# Fitting a nanobody to a Bifidobacterium monooxygenase

How does a protein grip a surface that is both acidic and oily? Carboxylates need water or polar partners, while nonpolar side chains favor a close-fitting cover. This site on an antibiotic biosynthesis monooxygenase from Bifidobacterium mixes both kinds of chemistry across helices and strands, and a nanobody meets it mainly with three loops, CDR1, CDR2 and CDR3.

Target sequence: MQVIYATVHVKDENKTEFVRIMTELVTKSAAEPGCAGYNLLQREDDPNEFAFVEFWPTEEAHTAHCDTEHFQTLFPQACALIEGEVEGIISNVLV

Starting nanobody sequence: EVQLVESGGGLVKPGGSLRLSCAASGFILGLYPMAWFRQAPGKEREFVSKINVYNTKKYADSVKGRFTISRDNAKNSLYLQMNSLRAEDTAVYYCARTTYVGGGIYYIWGQGTLVTVSS

This is the structural model for those sequences.
């Protein structure tokens, strides 16, 4: 089980559109047979900071996710609304 | 049509540097896991480095600290900066896109670029 955790910062003017795009991406990604979990988080004490938390049973499942139409269309749109680039940490679940 | 075209190979002395480029067409390079592999004469193709869509980078132990993988999304290109080159780095270097097909991971390969490290 791999977990992807990435934080991003979104300016006030982009938050509504960012959440709209991410809602669709999360909904479609969570419906993938290979997805064990996918959430967009908003930091409680900094509402301009968001996190992607994704659970993929295998690297193959995540590779398949990258090939989906919803990832190919929506991920670039979401990335255009963040400050900087997405920087993710990949971990294995121990417990 | 998906294509990967490597360039930047050549002859270099030990301790030298080269920068390999891989121009992608037919897809958005930043949206796929990408890798460099190499194949020395008479040997199997071996992993060198990979970068995923979240900019997480991995290196073979033999190249850690000497090679740096990167990409430029505006140019739709992948790079490999190779420093402190050694004779054992002599190989054909391949750019690869990772994809998932029919229950397995597959690679889409470029044609390769030759790197020769020799006195």
């Amino acid at each position: 089980m791999q977990v992807i955790y990435a934080t991003v910062h979104v300016k006030d003017e982009n938050k509504t559109e960012f959440v709209r795009i991410m809602t669709e991406l999360v909904t479609k990604s969570a419906a993938e047979p290979g997805c064990a979990g996918y959430n967009l988080l908003q930091r409680e004490d900094d509402p301009n900071e968001f996190a992607f938390v994704e659970f993929w049973p295998t690297e193959e499942a995540h590779t398949a996710h990258c090939d989906t139409e919803h990832f190919q269309t929506l991920f670039p749109q979401a990335c255009a609304l963040i400050e900087g680039e997405v920087e993710g940490i990949i971990s294995n679940v121990l417990v | 049509e998906v294509q990967l075209v490597e360039s930047g190979g050549g002859l270099v002395k030990p301790g030298g540097s080269l920068r390999l480029s891989c121009a992608a067409s037919g897809f958005i390079l930043g949206l796929y896991p990408m890798a460099w592999f190499r194949q020395a004469p008479g040997k199997e193709r071996e992993f060198v480095s990979k970068i995923n869509v979240y900019n997480t980078k991995k290196y073979a132990d033999s190249v850690k600290g000497r090679f740096t993988i990167s990409r430029d999304n505006a140019k739709n290109s992948l790079y490999l900066q190779m420093n402190s080159l050694r004779a054992e780095d002599t190989a054909v270097y391949y750019c690869a896109r990772t994809t998932y097909v029919g229950g397995g991971i597959y690679y889409i390969w470029g044609q390769g670029t030759l790197v020769t490290v020799s006195s």

Residues are numbered sequentially along each chain, not by an antibody convention. All structures and outcomes here are computed predictions, with nothing measured in a laboratory. Each trial makes one swap in the binder and is compared with the best design so far.

## CDR1 at the helices, CDR2 at the strands

Trial 1. The binder's L31, in CDR1, lies against target residues F71, Q72, F75 and P76, and its backbone hydrogen-bonds to Q72. What does L31A do?

Result: The design ranks far better, and the swap is carried forward. A31 keeps the backbone bond but gives up the packing. Elsewhere, binder I28 gains contact with target P76, binder V53 with target F75, and binder Y54 with target A6, while binder Y32 loses its hydrogen bond to target D67. Leucine may be too bulky here, holding its neighbors off the surface.

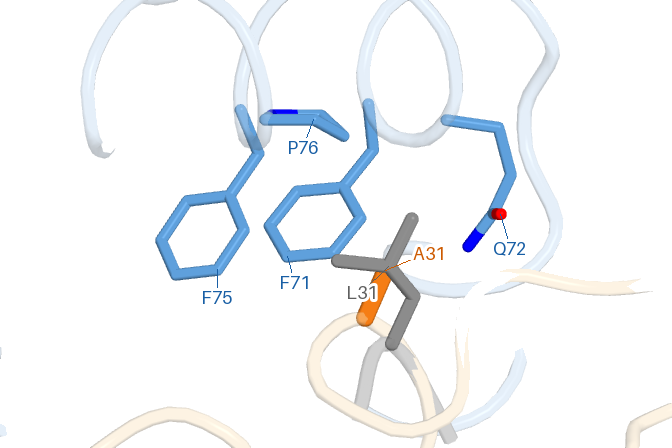
L31A, with the old side chain in gray, the new one in orange, and target residues F71, Q72, F75 and P76 in blue. Here and below, any dashes link polar atoms that lie close in one sampled model; the description keeps to bonds found in a majority of the models.

Trial 2. In CDR2, the binder's Y54 touches target I4, A6, H62 and V86, hydrogen-bonds to target E54 and H62, and pairs backbone to backbone with target G88. How does Y54L fare?

Result: The variant is predicted to bind far more weakly, so tyrosine stays. The model cannot place it reliably, leaving no new contacts to read. Leucine lacks both the ring and the hydroxyl, which probably suit a spot lined with nonpolar and polar groups together.

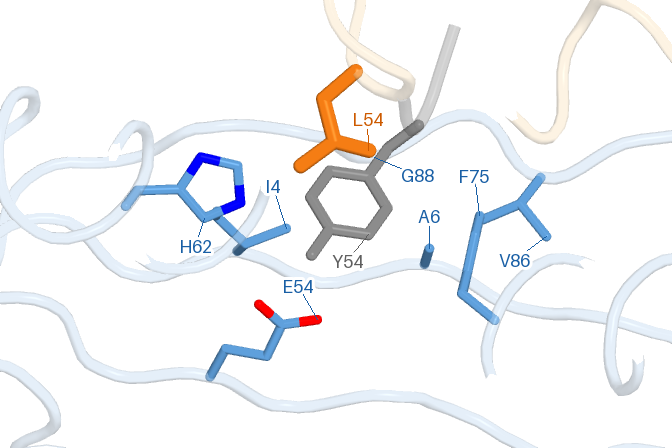
Y54L among target residues I4, A6, E54, H62, F75, V86 and G88.

## Around CDR3 and CDR2

Trial 3. The binder's Y106, in CDR3, has no consistent contact with the target. What follows when Y106G removes its side chain?

Result: The modelled interface improves, and G106 joins A31 in the best design so far. Glycine has no consistent target contact either, but binder I105 now reaches target E59, and binder Y54 rests against target E54. The effect is probably indirect, perhaps through a loop that settles more easily without the ring.

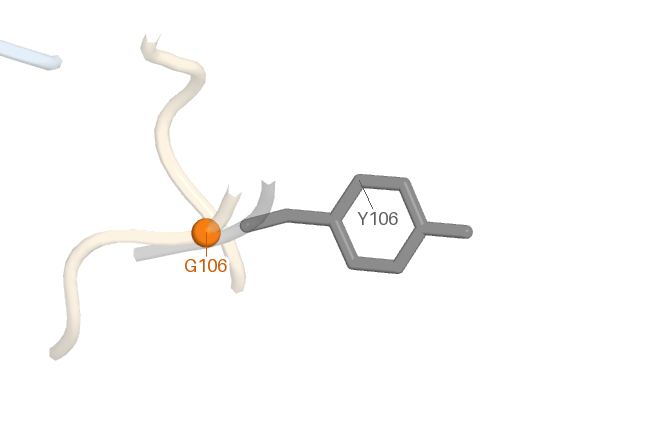
Y106G, with no target residue near enough to be drawn.

Trial 4. The binder's T56, in CDR2, hydrogen-bonds to the backbone of target G88. What is the effect of T56A?

Result: The ranking is about the same, and threonine is kept. A56 trades the hydrogen bond for contact with target I90, and a salt bridge between the binder's framework residue R71 and target E85 disappears. Either these polar links contribute little or the new nonpolar contact offsets them.

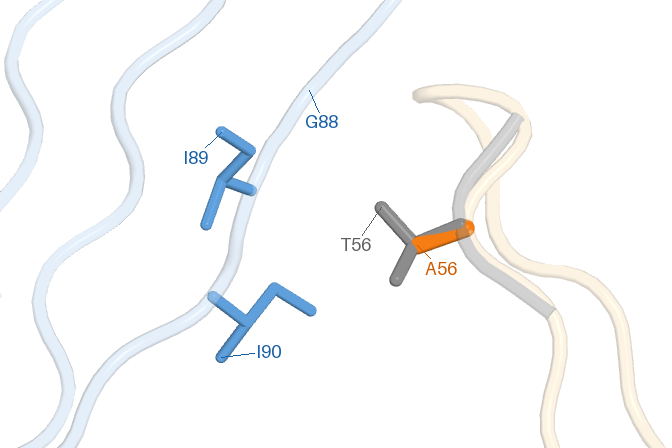
T56A beside target residues G88, I89 and I90.

Trial 5. G104, in the binder's CDR3, only grazes target E60. What happens when G104N adds an amide side chain?

Result: Predicted binding hardly moves, so glycine remains. N104 is just as marginal a neighbor of E60, suggesting that it points mostly into solvent. Binder Y32 loses a hydrogen bond to target Q72, and binder R71 its salt bridge to target E85, at no evident cost.

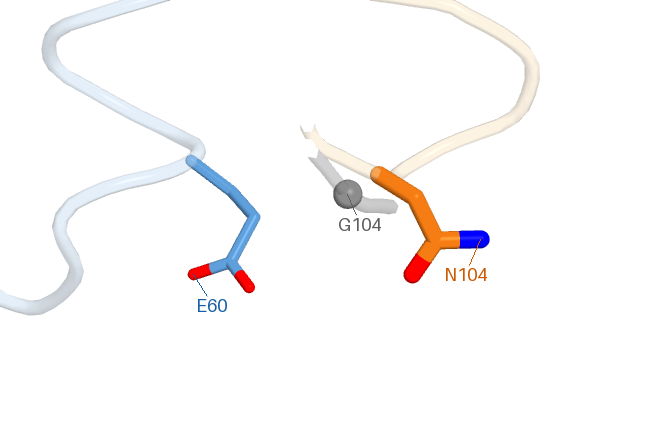
G104N near target residue E60.

Trial 6. The binder's V53, in CDR2, nestles against target C66, F71 and F75. How does V53N compare?

Result: This swap is predicted to diminish binding and is dropped. Of those partners, N53 retains only F75. Binder N55 gains a hydrogen bond to target E85, but binder Y32 loses its bond to target Q72, and binder Y54 its packing against target E54. An amide probably sheds water here without finding polar partners to repay the cost.

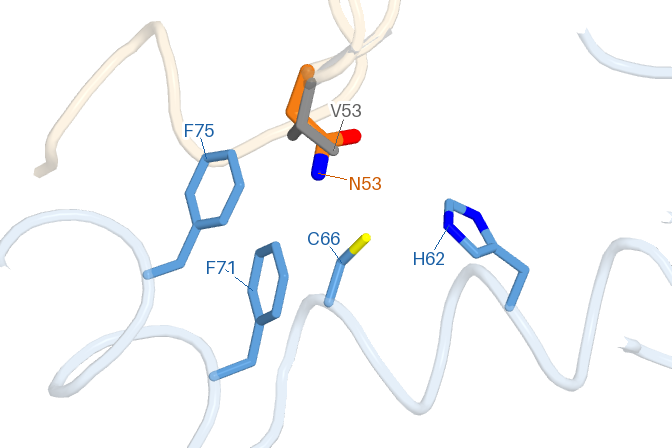
V53N with target residues H62, C66, F71 and F75.

Trial 7. N55, in the binder's CDR2, leans on target E87 and hydrogen-bonds to it. Where does N55L rank?

Result: It ranks about level with the best design so far, which keeps asparagine. L55 lies along target E85 and E87 without the hydrogen bond. Binder V53 loses its packing with target C66, as does binder Y54 with target A6 and E54. Broader contact at position 55 may balance these losses.

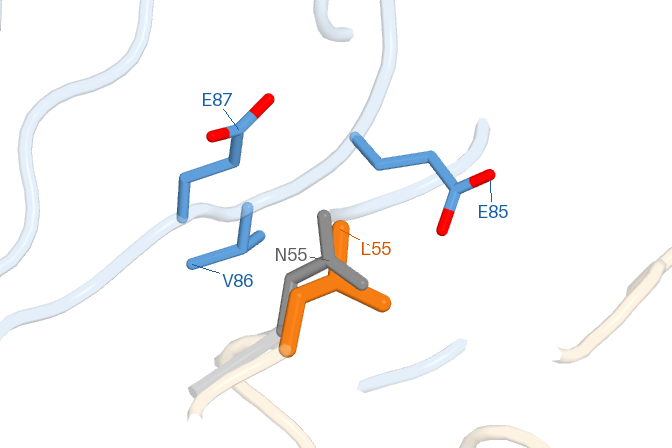
N55L alongside target residues E85, V86 and E87.

## CDR1 and CDR3 along the helical face

Trial 8. The binder's A31 meets the target through a backbone hydrogen bond to Q72. What comes of removing its methyl group with A31G?

Result: The design ranks worse, and alanine stays. G31 keeps the backbone bond. The salt bridge from binder R71 to target E85 is lost, but it also vanishes in trials with no change in rank, so it is a weak explanation. Alanine may be small enough to avoid leucine's crowding while restraining the backbone more than glycine does.

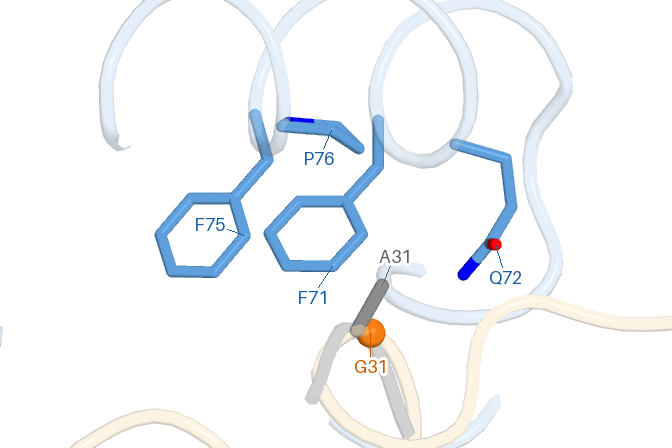
A31G facing target residues F71, Q72, F75 and P76.

Trial 9. Next door in CDR1, the binder's G30 just brushes target F75. What does G30F do?

Result: The swap is predicted to boost binding and is carried forward with A31 and G106. F30 sits against target F75, P76 and C79. Its ring probably covers a nonpolar patch that glycine leaves exposed.

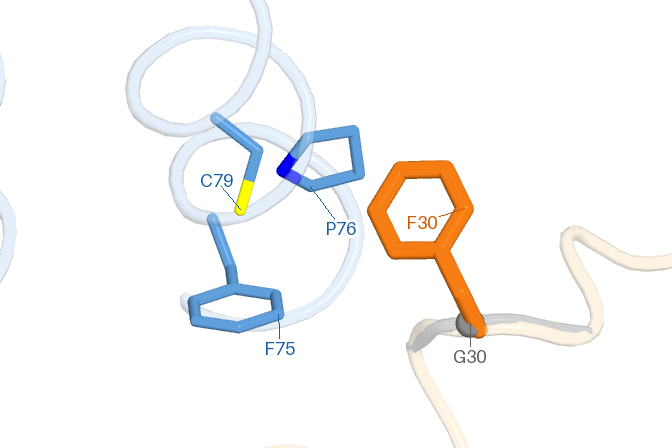
G30F with target residues F75, P76 and C79.

Trial 10. The binder's G104 still lies at the fringe of target E60. How does G104R, which adds a positive charge, fare?

Result: The modelled interface is essentially unchanged in quality, and the swap is not adopted. R104 scarcely reaches E60 and forms no salt bridge. A nearby opposite charge seems to offer little unless the geometry brings the groups together.

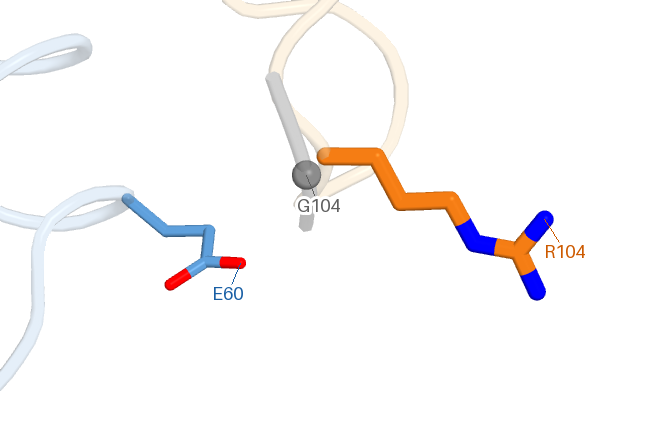
G104R near target residue E60.

Trial 11. The binder's Y32, in CDR1, rests on target Q72. What happens with the smaller, more polar ring of Y32H?

Result: The two designs rank about equally, so tyrosine remains. H32 keeps the contact with Q72 and hydrogen-bonds to it, while binder I105 loses contact with target T63. The new bond may be worth little more than the bonds to water it replaces.

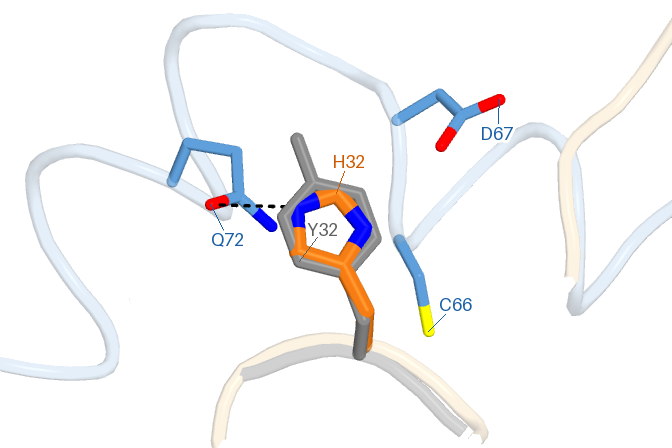
Y32H beside target residues C66, D67 and Q72.

Trial 12. With the binder's Y32 still against target Q72, what is the effect of removing only its hydroxyl, through Y32F?

Result: Predicted binding holds roughly steady, and tyrosine is again retained. F32 touches target D67 and Q72. Since tyrosine, histidine and phenylalanine perform alike, the identity of the ring appears unimportant here.

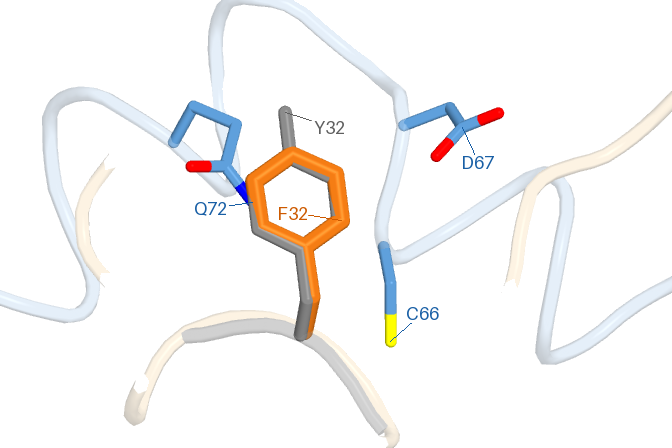
Y32F beside target residues C66, D67 and Q72.

Trial 13. The binder's F30 covers target F75, P76 and C79. How does F30A compare?

Result: The modelled interface deteriorates, so phenylalanine stays. A30 makes only glancing contact with F75, much as glycine does. Both small residues rank below phenylalanine, which suggests that the benefit comes from reaching the patch and not merely from replacing a flexible glycine.

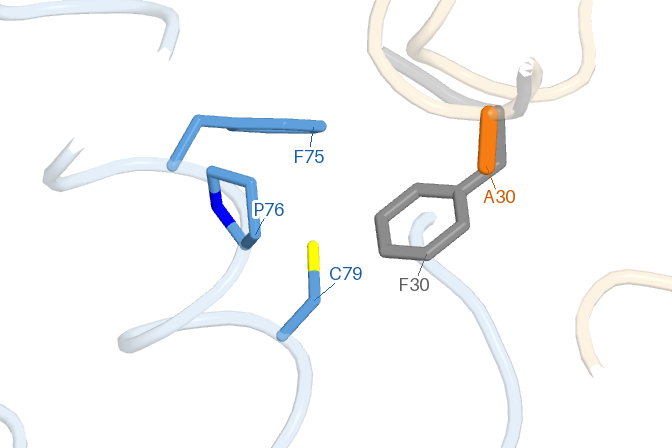
F30A with target residues F75, P76 and C79.

## The target's strand and its acidic helical patch

Trial 14. The binder's T56 holds its hydrogen bond to the backbone of target G88. What follows from T56F?

Result: There is no appreciable change in rank, and threonine is kept. F56 loses the bond and lies against target I89 and I90. As with alanine, nonpolar contact may stand in for the polar link, and side-chain size seems to matter little.

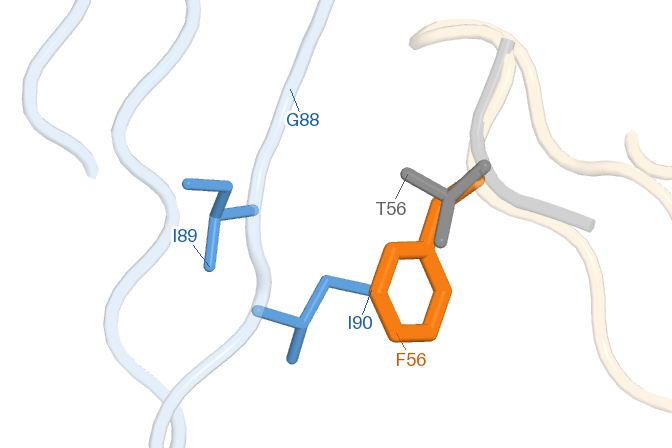
T56F along target residues G88, I89 and I90.

Trial 15. R97, at the base of the binder's CDR3, makes no lasting contact with the target. What does reversing its charge with R97D do?

Result: The variant is predicted to bind more weakly and is set aside. D97 has no lasting target contact either, so the contacts do not explain the outcome. A negative charge might be repelled by this acidic site, or arginine might help support the loop.

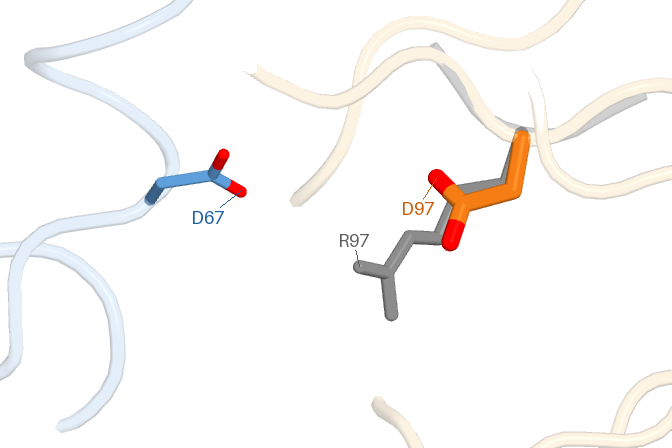
R97D with target residue D67.

Trial 16. The binder's G104 skims target E60. Where does G104S, with its small hydroxyl side chain, rank?

Result: It ranks much the same, and glycine remains. S104 also only skims E60. With asparagine, arginine and serine all making little difference, this position probably lies outside the working interface.

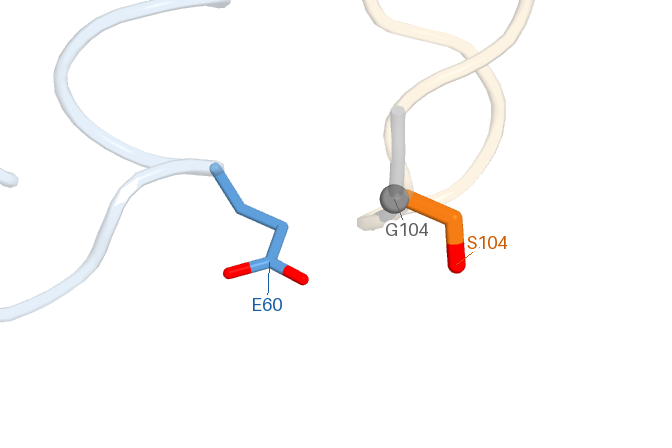
G104S near target residue E60.

Trial 17. The binder's I105, in CDR3, fits against target E59, E60 and T63. What is the effect of I105F?

Result: The design ranks worse, so isoleucine stays. F105 touches the same residues, and the contacts alone give no reason for the drop. A flat, larger ring may fit this surface less well than a branched aliphatic chain.

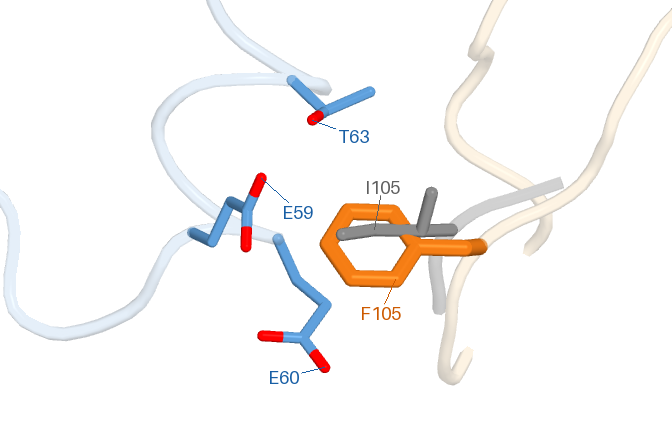
I105F against target residues E59, E60 and T63.

## The interface as a whole

The best design overall carries L31A, Y106G and G30F. It ranks far better than the start, and its interface is predicted with confidence.

Final nanobody sequence: EVQLVESGGGLVKPGGSLRLSCAASGFILFAYPMAWFRQAPGKEREFVSKINVYNTKKYADSVKGRFTISRDNAKNSLYLQMNSLRAEDTAVYYCARTTYVGGGIGYIWGQGTLVTVSS

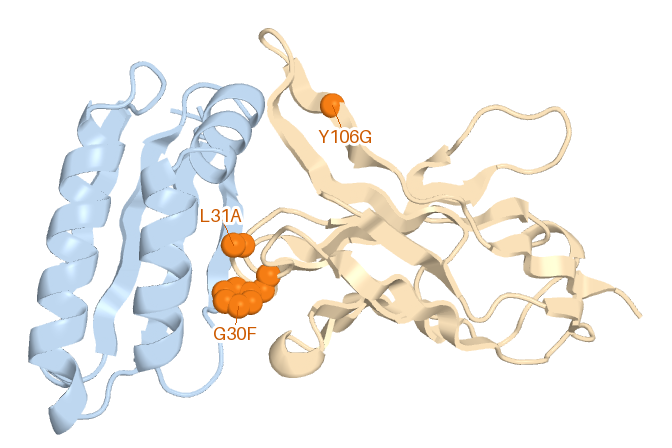
The whole final complex, with the target in pale blue, the binder in pale orange, and the side chains that differ from the start as orange spheres.

What does this target want from a binder? In CDR2, the predictions favor tyrosine at position 54, where it combines nonpolar contact with hydrogen bonds to target E54 and H62, and a nonpolar valine at 53 against target C66, F71 and F75. In CDR1, they favor a large ring at 30 over target F75, P76 and C79, beside a small alanine at 31. In CDR3, they favor isoleucine at 105, along with arginine at 97 and glycine at 106, both of which probably act indirectly.

The modelled interface also pairs binder K50 with target E59 in a salt bridge, and binder T99 and the Y100 backbone with target D67 through hydrogen bonds, though no trial tests these residues. Binder positions 32, 55, 56 and 104 tolerate the swaps tried without gaining from them.

The predictions argue against leucine at binder position 54 above all or at 31, and also against glycine at 31, a small residue at 30, a polar amide at 53, aspartate at 97 and phenylalanine at 105.